The target was the SIS domain-containing protein from Leptolinea.

Target sequence: MTEVLEYAKHMPEISQAVDVIATAFETGHKLFAAGNGGGACNADQMIGEFVGRFRYQRGPLAAFSLPGLAGLTATGNDFGFDQIYKRQVVGCLKPGDVFVGYSCSGNSPNIIEAIRAANSAGVTTIGFSGWTGKLYKEANIGIALPPCNWQSLEEVQLILTHLICELVEARICANDPTAYRVH

Starting minibinder sequence: SLEERLAELYIRLAALIYEMAEVVKKLEDEENDEDADEAQRSKKYKKLMRLVDEARDTLREILDARQKINN

All structures and outcomes reported here were predicted by a model, and none was measured experimentally.

The first mutant changed the binder from A to R at position 14, L to F at position 48 and R to Q at position 56, and was predicted to weaken binding greatly. In the starting design, A14 on helix 1 lay against target Y7, A8 and M11. On helix 2, L48 grazed target I159 and R56 formed a salt bridge with target E166. The mutant could not be placed reliably. Crowding at position 14 and loss of the charge pair were both plausible causes, and the starting sequence remained the working design.

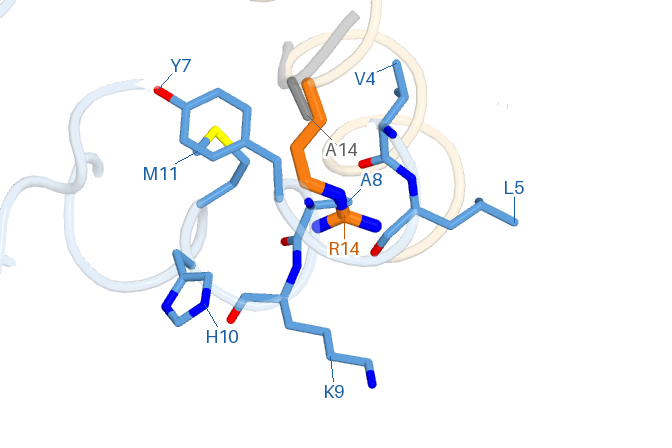
A to R at position 14, overlaid on the earlier pose near target Y7, A8 and M11, with the old side chain gray, the new one orange and target residues blue. The close-ups each come from a single predicted structure, whose polar contacts are dashed; only those that persist from model to model count as bonds in the text.

Combining A to L at position 15, Y to M at position 18 and K to H at position 25 made the design far less likely to bind, by the model. Along helix 1, A15 had brushed target V4, Y18 had hydrogen-bonded to target E3 and contacted V4, P146 and P147, and K25 had met target N149. No dependable complex emerged to show which substitution was responsible, and all were dropped.

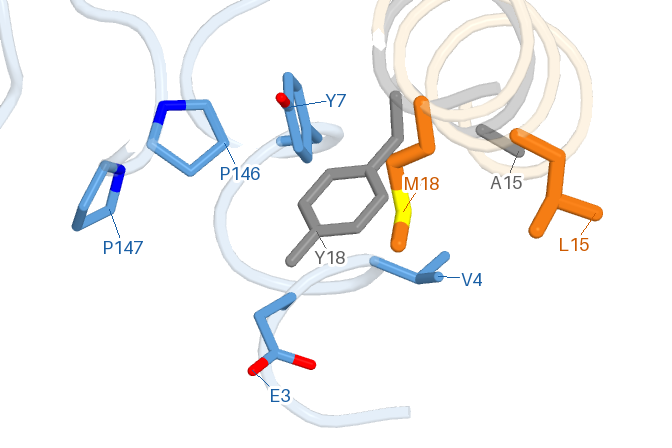
Y to M at position 18 and A to L at position 15, with target E3, V4, Y7, P146 and P147.

On its own, Y to F at position 10 was predicted to impair binding severely and was rejected. The tyrosine, on helix 1, had rested on target M11 and P12. Phenylalanine lacks only the hydroxyl, yet the mutant had no reliable placement, a result the original contacts did not explain.

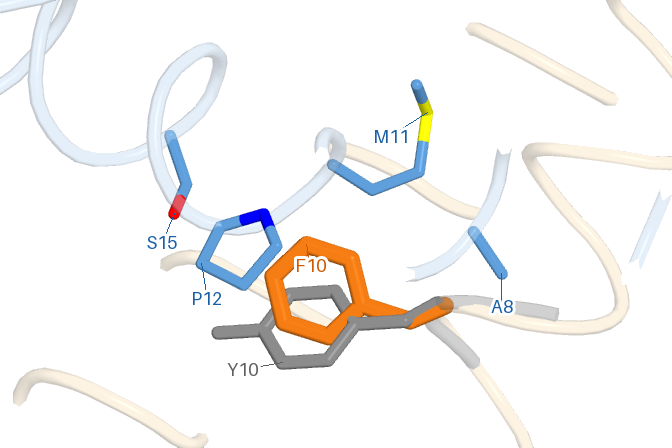
Y to F at position 10, overlaid on the earlier pose beside target M11 and P12.

A mutant carrying L to V at position 13, A to P at position 15 and I to L at position 62 was predicted to weaken binding sharply. Binder L13 had contacted target M11, while A15 and I62 only skimmed target V4 and S15, respectively. The new binding geometry was uncertain. Proline may have disrupted helix 1, since it cannot donate a backbone hydrogen bond, but it was not tested alone. The set was discarded.

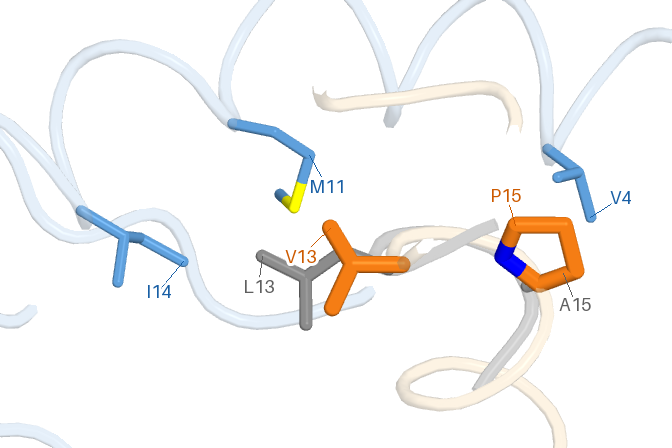
L to V at position 13 and A to P at position 15, overlaid on the earlier pose near target V4, M11 and I14.

The substitution A to I at position 21 was predicted to strengthen binding. Alanine at this helix 1 site had reached only target P146, whereas isoleucine also met C148 in the same loop and V156 in the following helix. The larger hydrophobic side chain probably filled space between them. Elsewhere, binder E28 and L48 gained contact with target Q151 and I159, while binder I17 left target P146 and binder Y18 lost its hydrogen bond to target E3 and its contact with P147. This mutant became the working design.

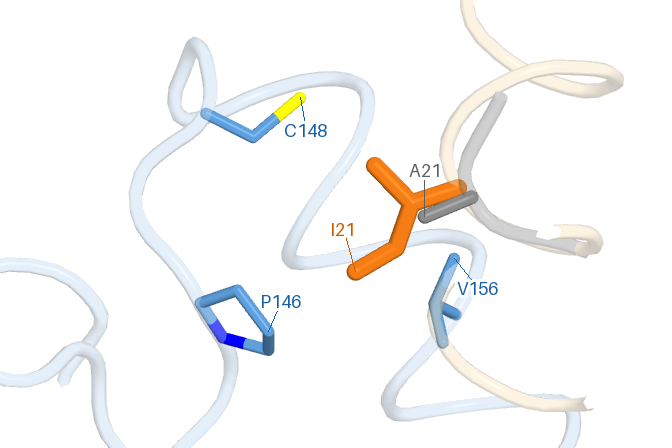
A to I at position 21, with target P146, C148 and V156.

Predicted binding was essentially unchanged by V to I at position 24, E to D at position 28 and L to W at position 59. Binder I24 kept the valine's target partners, S152, E155 and V156, and D28 still hydrogen-bonded to target S152. On helix 2, W59 extended to target V18, L163 and I164, but binder R66 lost its salt bridge to target D19. Gains and losses may have cancelled, and the substitutions were not retained.

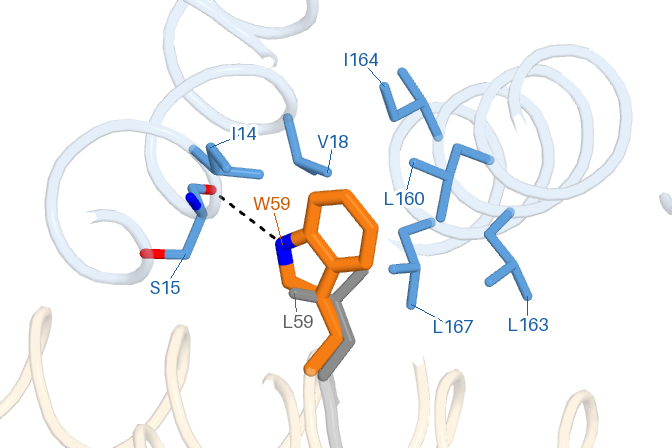
L to W at position 59, with target I14, S15, V18, L163, I164 and L167.

Tested alone, Y to M at position 18 left the design about as likely to bind, by the model, and was not adopted at this step. Methionine preserved packing against target E3, V4 and Y7 while giving up P146, suggesting that a flexible nonpolar chain could stand in for the ring.

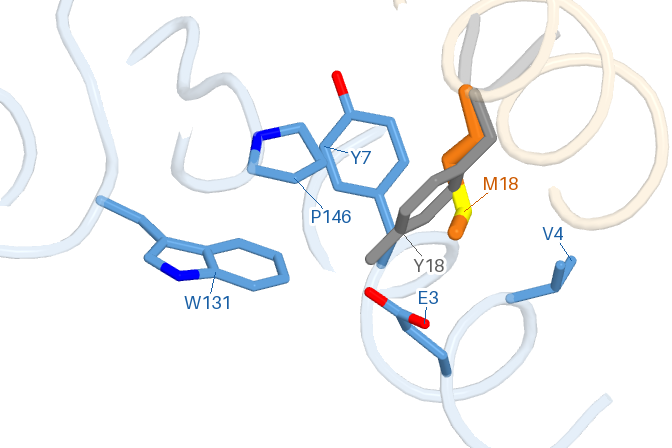
Y to M at position 18, with target E3, V4, Y7 and P146.

Shortening I to V at position 17 made little difference to predicted binding. Isoleucine, in the middle of helix 1, had touched target Y7, M11 and L160, and valine reached only Y7. The lost contacts appeared dispensable, although the working design kept isoleucine.

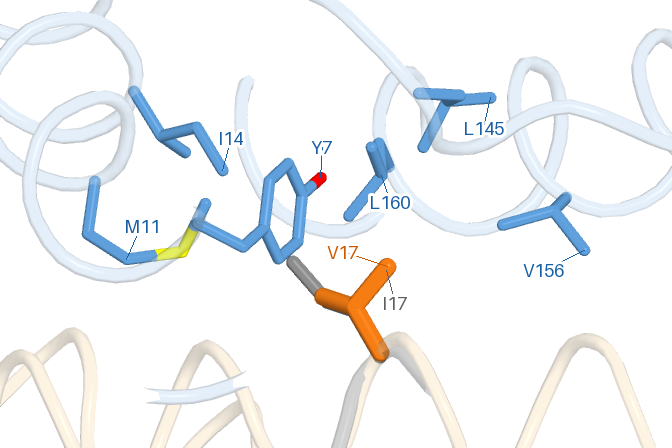
I to V at position 17, with target Y7, M11 and L160.

The mutant with D to N at position 35 was predicted to bind much as before and was set aside. Neither residue made a persistent target contact from this binder loop, which probably explained why removing the charge mattered little.

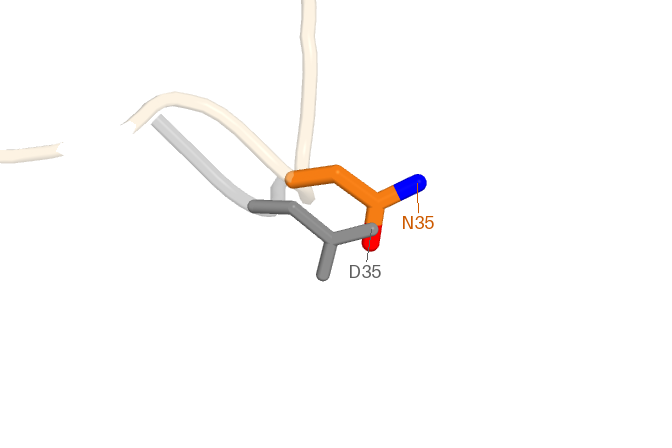
D to N at position 35, with no target residue close enough to be drawn.

Changing Y to Q at position 10 was predicted neither to strengthen nor to weaken binding appreciably. Glutamine lay against target M11 and P12 as tyrosine had, so an aromatic ring seemed unnecessary in this background. Tyrosine stayed in place.

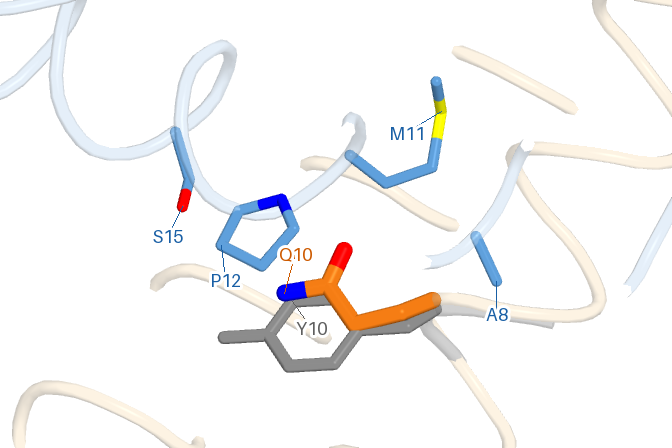
Y to Q at position 10, with target M11 and P12.

With A to K at position 14, the design was far less likely to bind, by the model. Alanine had fitted against target Y7, A8 and M11; lysine instead contacted K9, H10 and M11 and hydrogen-bonded to the A8 backbone. Binder I11, L13 and I17 lost their respective contacts with target L5, M11 and Y7. The long, charged side chain apparently displaced this stretch of helix 1, consistent with the earlier arginine-containing mutant. Alanine was kept.

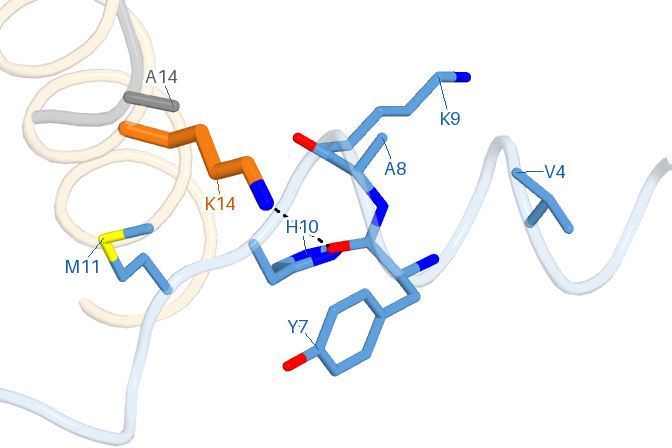
A to K at position 14, with target Y7, A8, K9, H10 and M11.

The substitution Y to T at position 10 was predicted to impair binding and was not carried forward. Threonine held on to target M11 but lost P12, and gains elsewhere, including a salt bridge from binder R60 to target E166, did not compensate. Its short, branched side chain may have lacked reach or suited the helix poorly, though neither reason would account for the phenylalanine result.

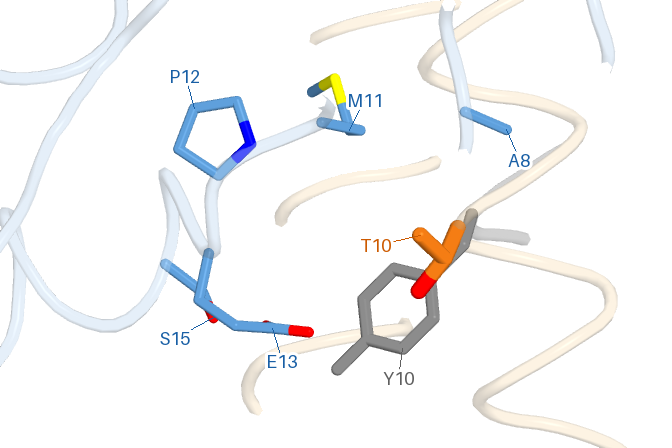
Y to T at position 10, with target M11 and P12.

Together, K to R at position 25, V to A at position 52 and L to I at position 59 left predicted binding about level. Binder R25 settled against target C148, which lysine had only grazed, and I59 added target L163 to the leucine's partners. Conversely, A52 largely lost the valine's hold on target I159. These small shifts may have offset one another, and the working design was unchanged.

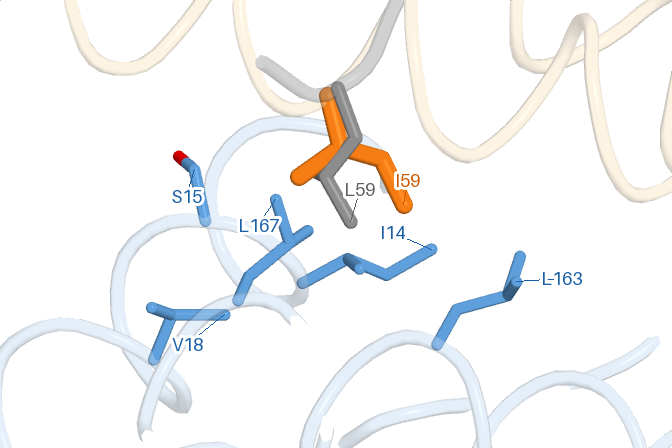
L to I at position 59, with target I14, S15, L163 and L167.

Enlarging I to W at position 17 was predicted to weaken binding drastically. Tryptophan retained target Y7, M11 and L160 and added I14, V156, I159 and L163, so the contacts alone did not explain the outcome. Since the smaller valine was tolerated, the indole was probably too bulky for the space between the target helices. The mutant was rejected.

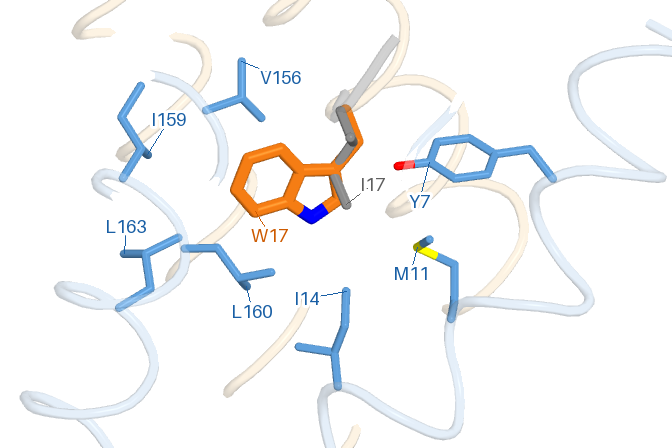
I to W at position 17, with target Y7, M11, I14, V156, I159, L160 and L163.

A mutant bearing Y to E at position 10, R to S at position 60 and L to M at position 63 was about equally likely to bind, by the model, and was not kept. Like glutamine, E10 maintained contact with target M11 and P12. On helix 2, position 60 scarcely reached target L167 with either residue, and M63 lost target L167 but retained S15 and V18. Most of the packing thus survived, which plausibly accounted for the tolerance.

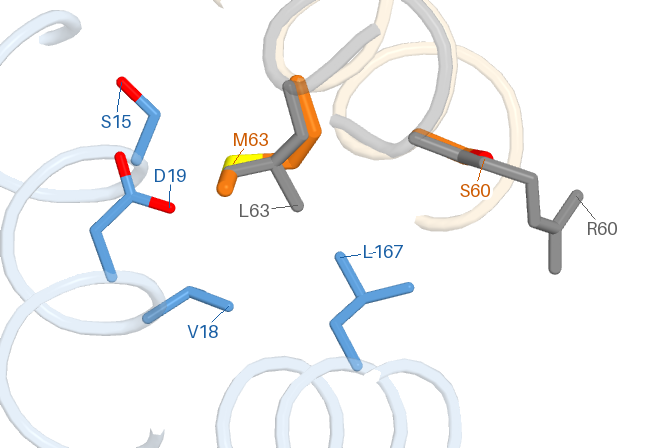
L to M at position 63 and R to S at position 60, with target S15, V18, D19 and L167.

The combination of Y to M at position 18, E to N at position 28 and R to K at position 66 was predicted to improve binding. Binder E28 had hydrogen-bonded to target S152 but placed its negative charge near target E155; neutral N28 hydrogen-bonded to target Q151, S152 and E155. Binder K66 kept a hydrogen bond to target S15 and the salt bridge to D19, losing the bond to the S15 backbone, while M18 again covered target E3, V4 and Y7. Because methionine alone had changed little, relief of repulsion at position 28 was a reasonable inference, although no mutant isolated it. All three substitutions entered the working design.

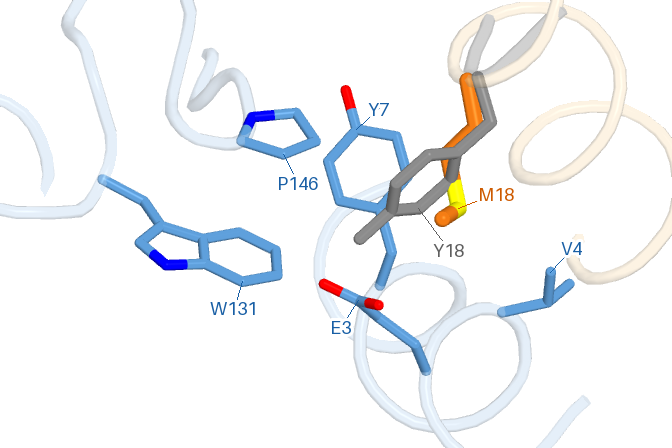
Y to M at position 18, with target E3, V4, Y7 and P146.

Introducing Y to V at position 10, N to K at position 28 and R to K at position 60 was predicted to impair binding greatly. Binder Y10 had covered target M11 and P12, N28 had bonded to target Q151, S152 and E155, and R60 had been marginal to the interface. The mutant could not be positioned with confidence. Lysine may have disrupted the asparagine's hydrogen bonds, or valine may have shared threonine's drawbacks. None of the set was retained.

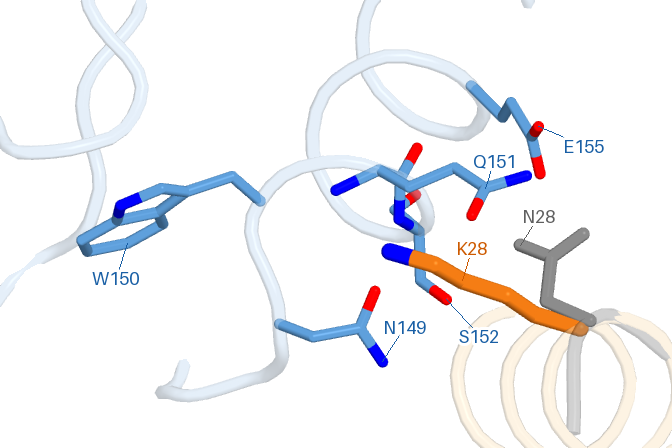
N to K at position 28, overlaid on the earlier pose near target Q151, S152 and E155.

With I to V at position 11, I to V at position 21 and K to A at position 68, predicted binding held roughly steady. Binder V11 still met target L5, and position 68 had no stable target contact before or after. Binder V21 lost target L145 and P146 but kept C148 and V156, the residues alanine had not reached, suggesting that these mattered more. The working design stayed as it was.

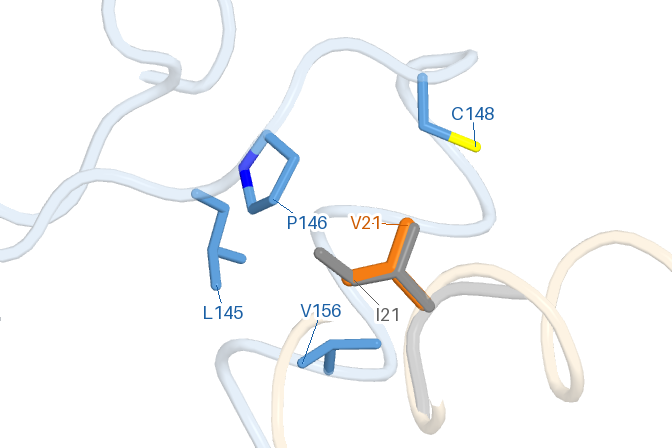
I to V at position 21, with target L145, P146, C148 and V156.

The best design overall therefore carried Y to M at position 18, A to I at position 21, E to N at position 28 and R to K at position 66. By the model, it was more likely to bind than the starting design, and its interface was predicted with confidence.

Final sequence: SLEERLAELYIRLAALIMEMIEVVKKLNDEENDEDADEAQRSKKYKKLMRLVDEARDTLREILDAKQKINN

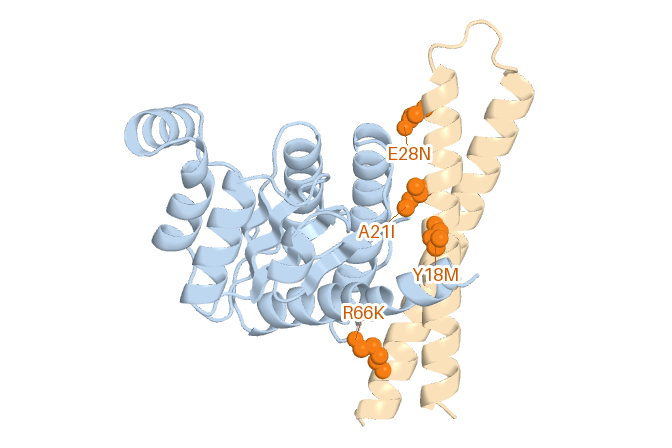
The whole final complex, with the target pale blue, the binder pale orange and the side chains that differ from the start as orange spheres.

Taken together, the predictions favored a largely hydrophobic face on helix 1, with each side chain sized to its site. That meant alanine at position 14 against target Y7, A8 and M11, isoleucine or valine at position 17, methionine or tyrosine at position 18, and isoleucine or valine at position 21 to reach target C148 and V156. Position 10, over target M11 and P12, accepted tyrosine, glutamine or glutamate. On helix 2, the favored design held nonpolar residues at positions 52, 59 and 63 against target I159, I14, V18 and L167, with some latitude in size.

Around this core, the predictions favored complementary polar groups, although these were varied only in combination: a neutral hydrogen-bonding residue at binder position 28 beside target Q151, S152 and E155, and positive charges at positions 56 and 66 opposite target E166 and D19. They disfavored long, charged residues at position 14, tryptophan at position 17, threonine or (in the starting background) phenylalanine at position 10 and, less certainly, proline within helix 1 and lysine at position 28.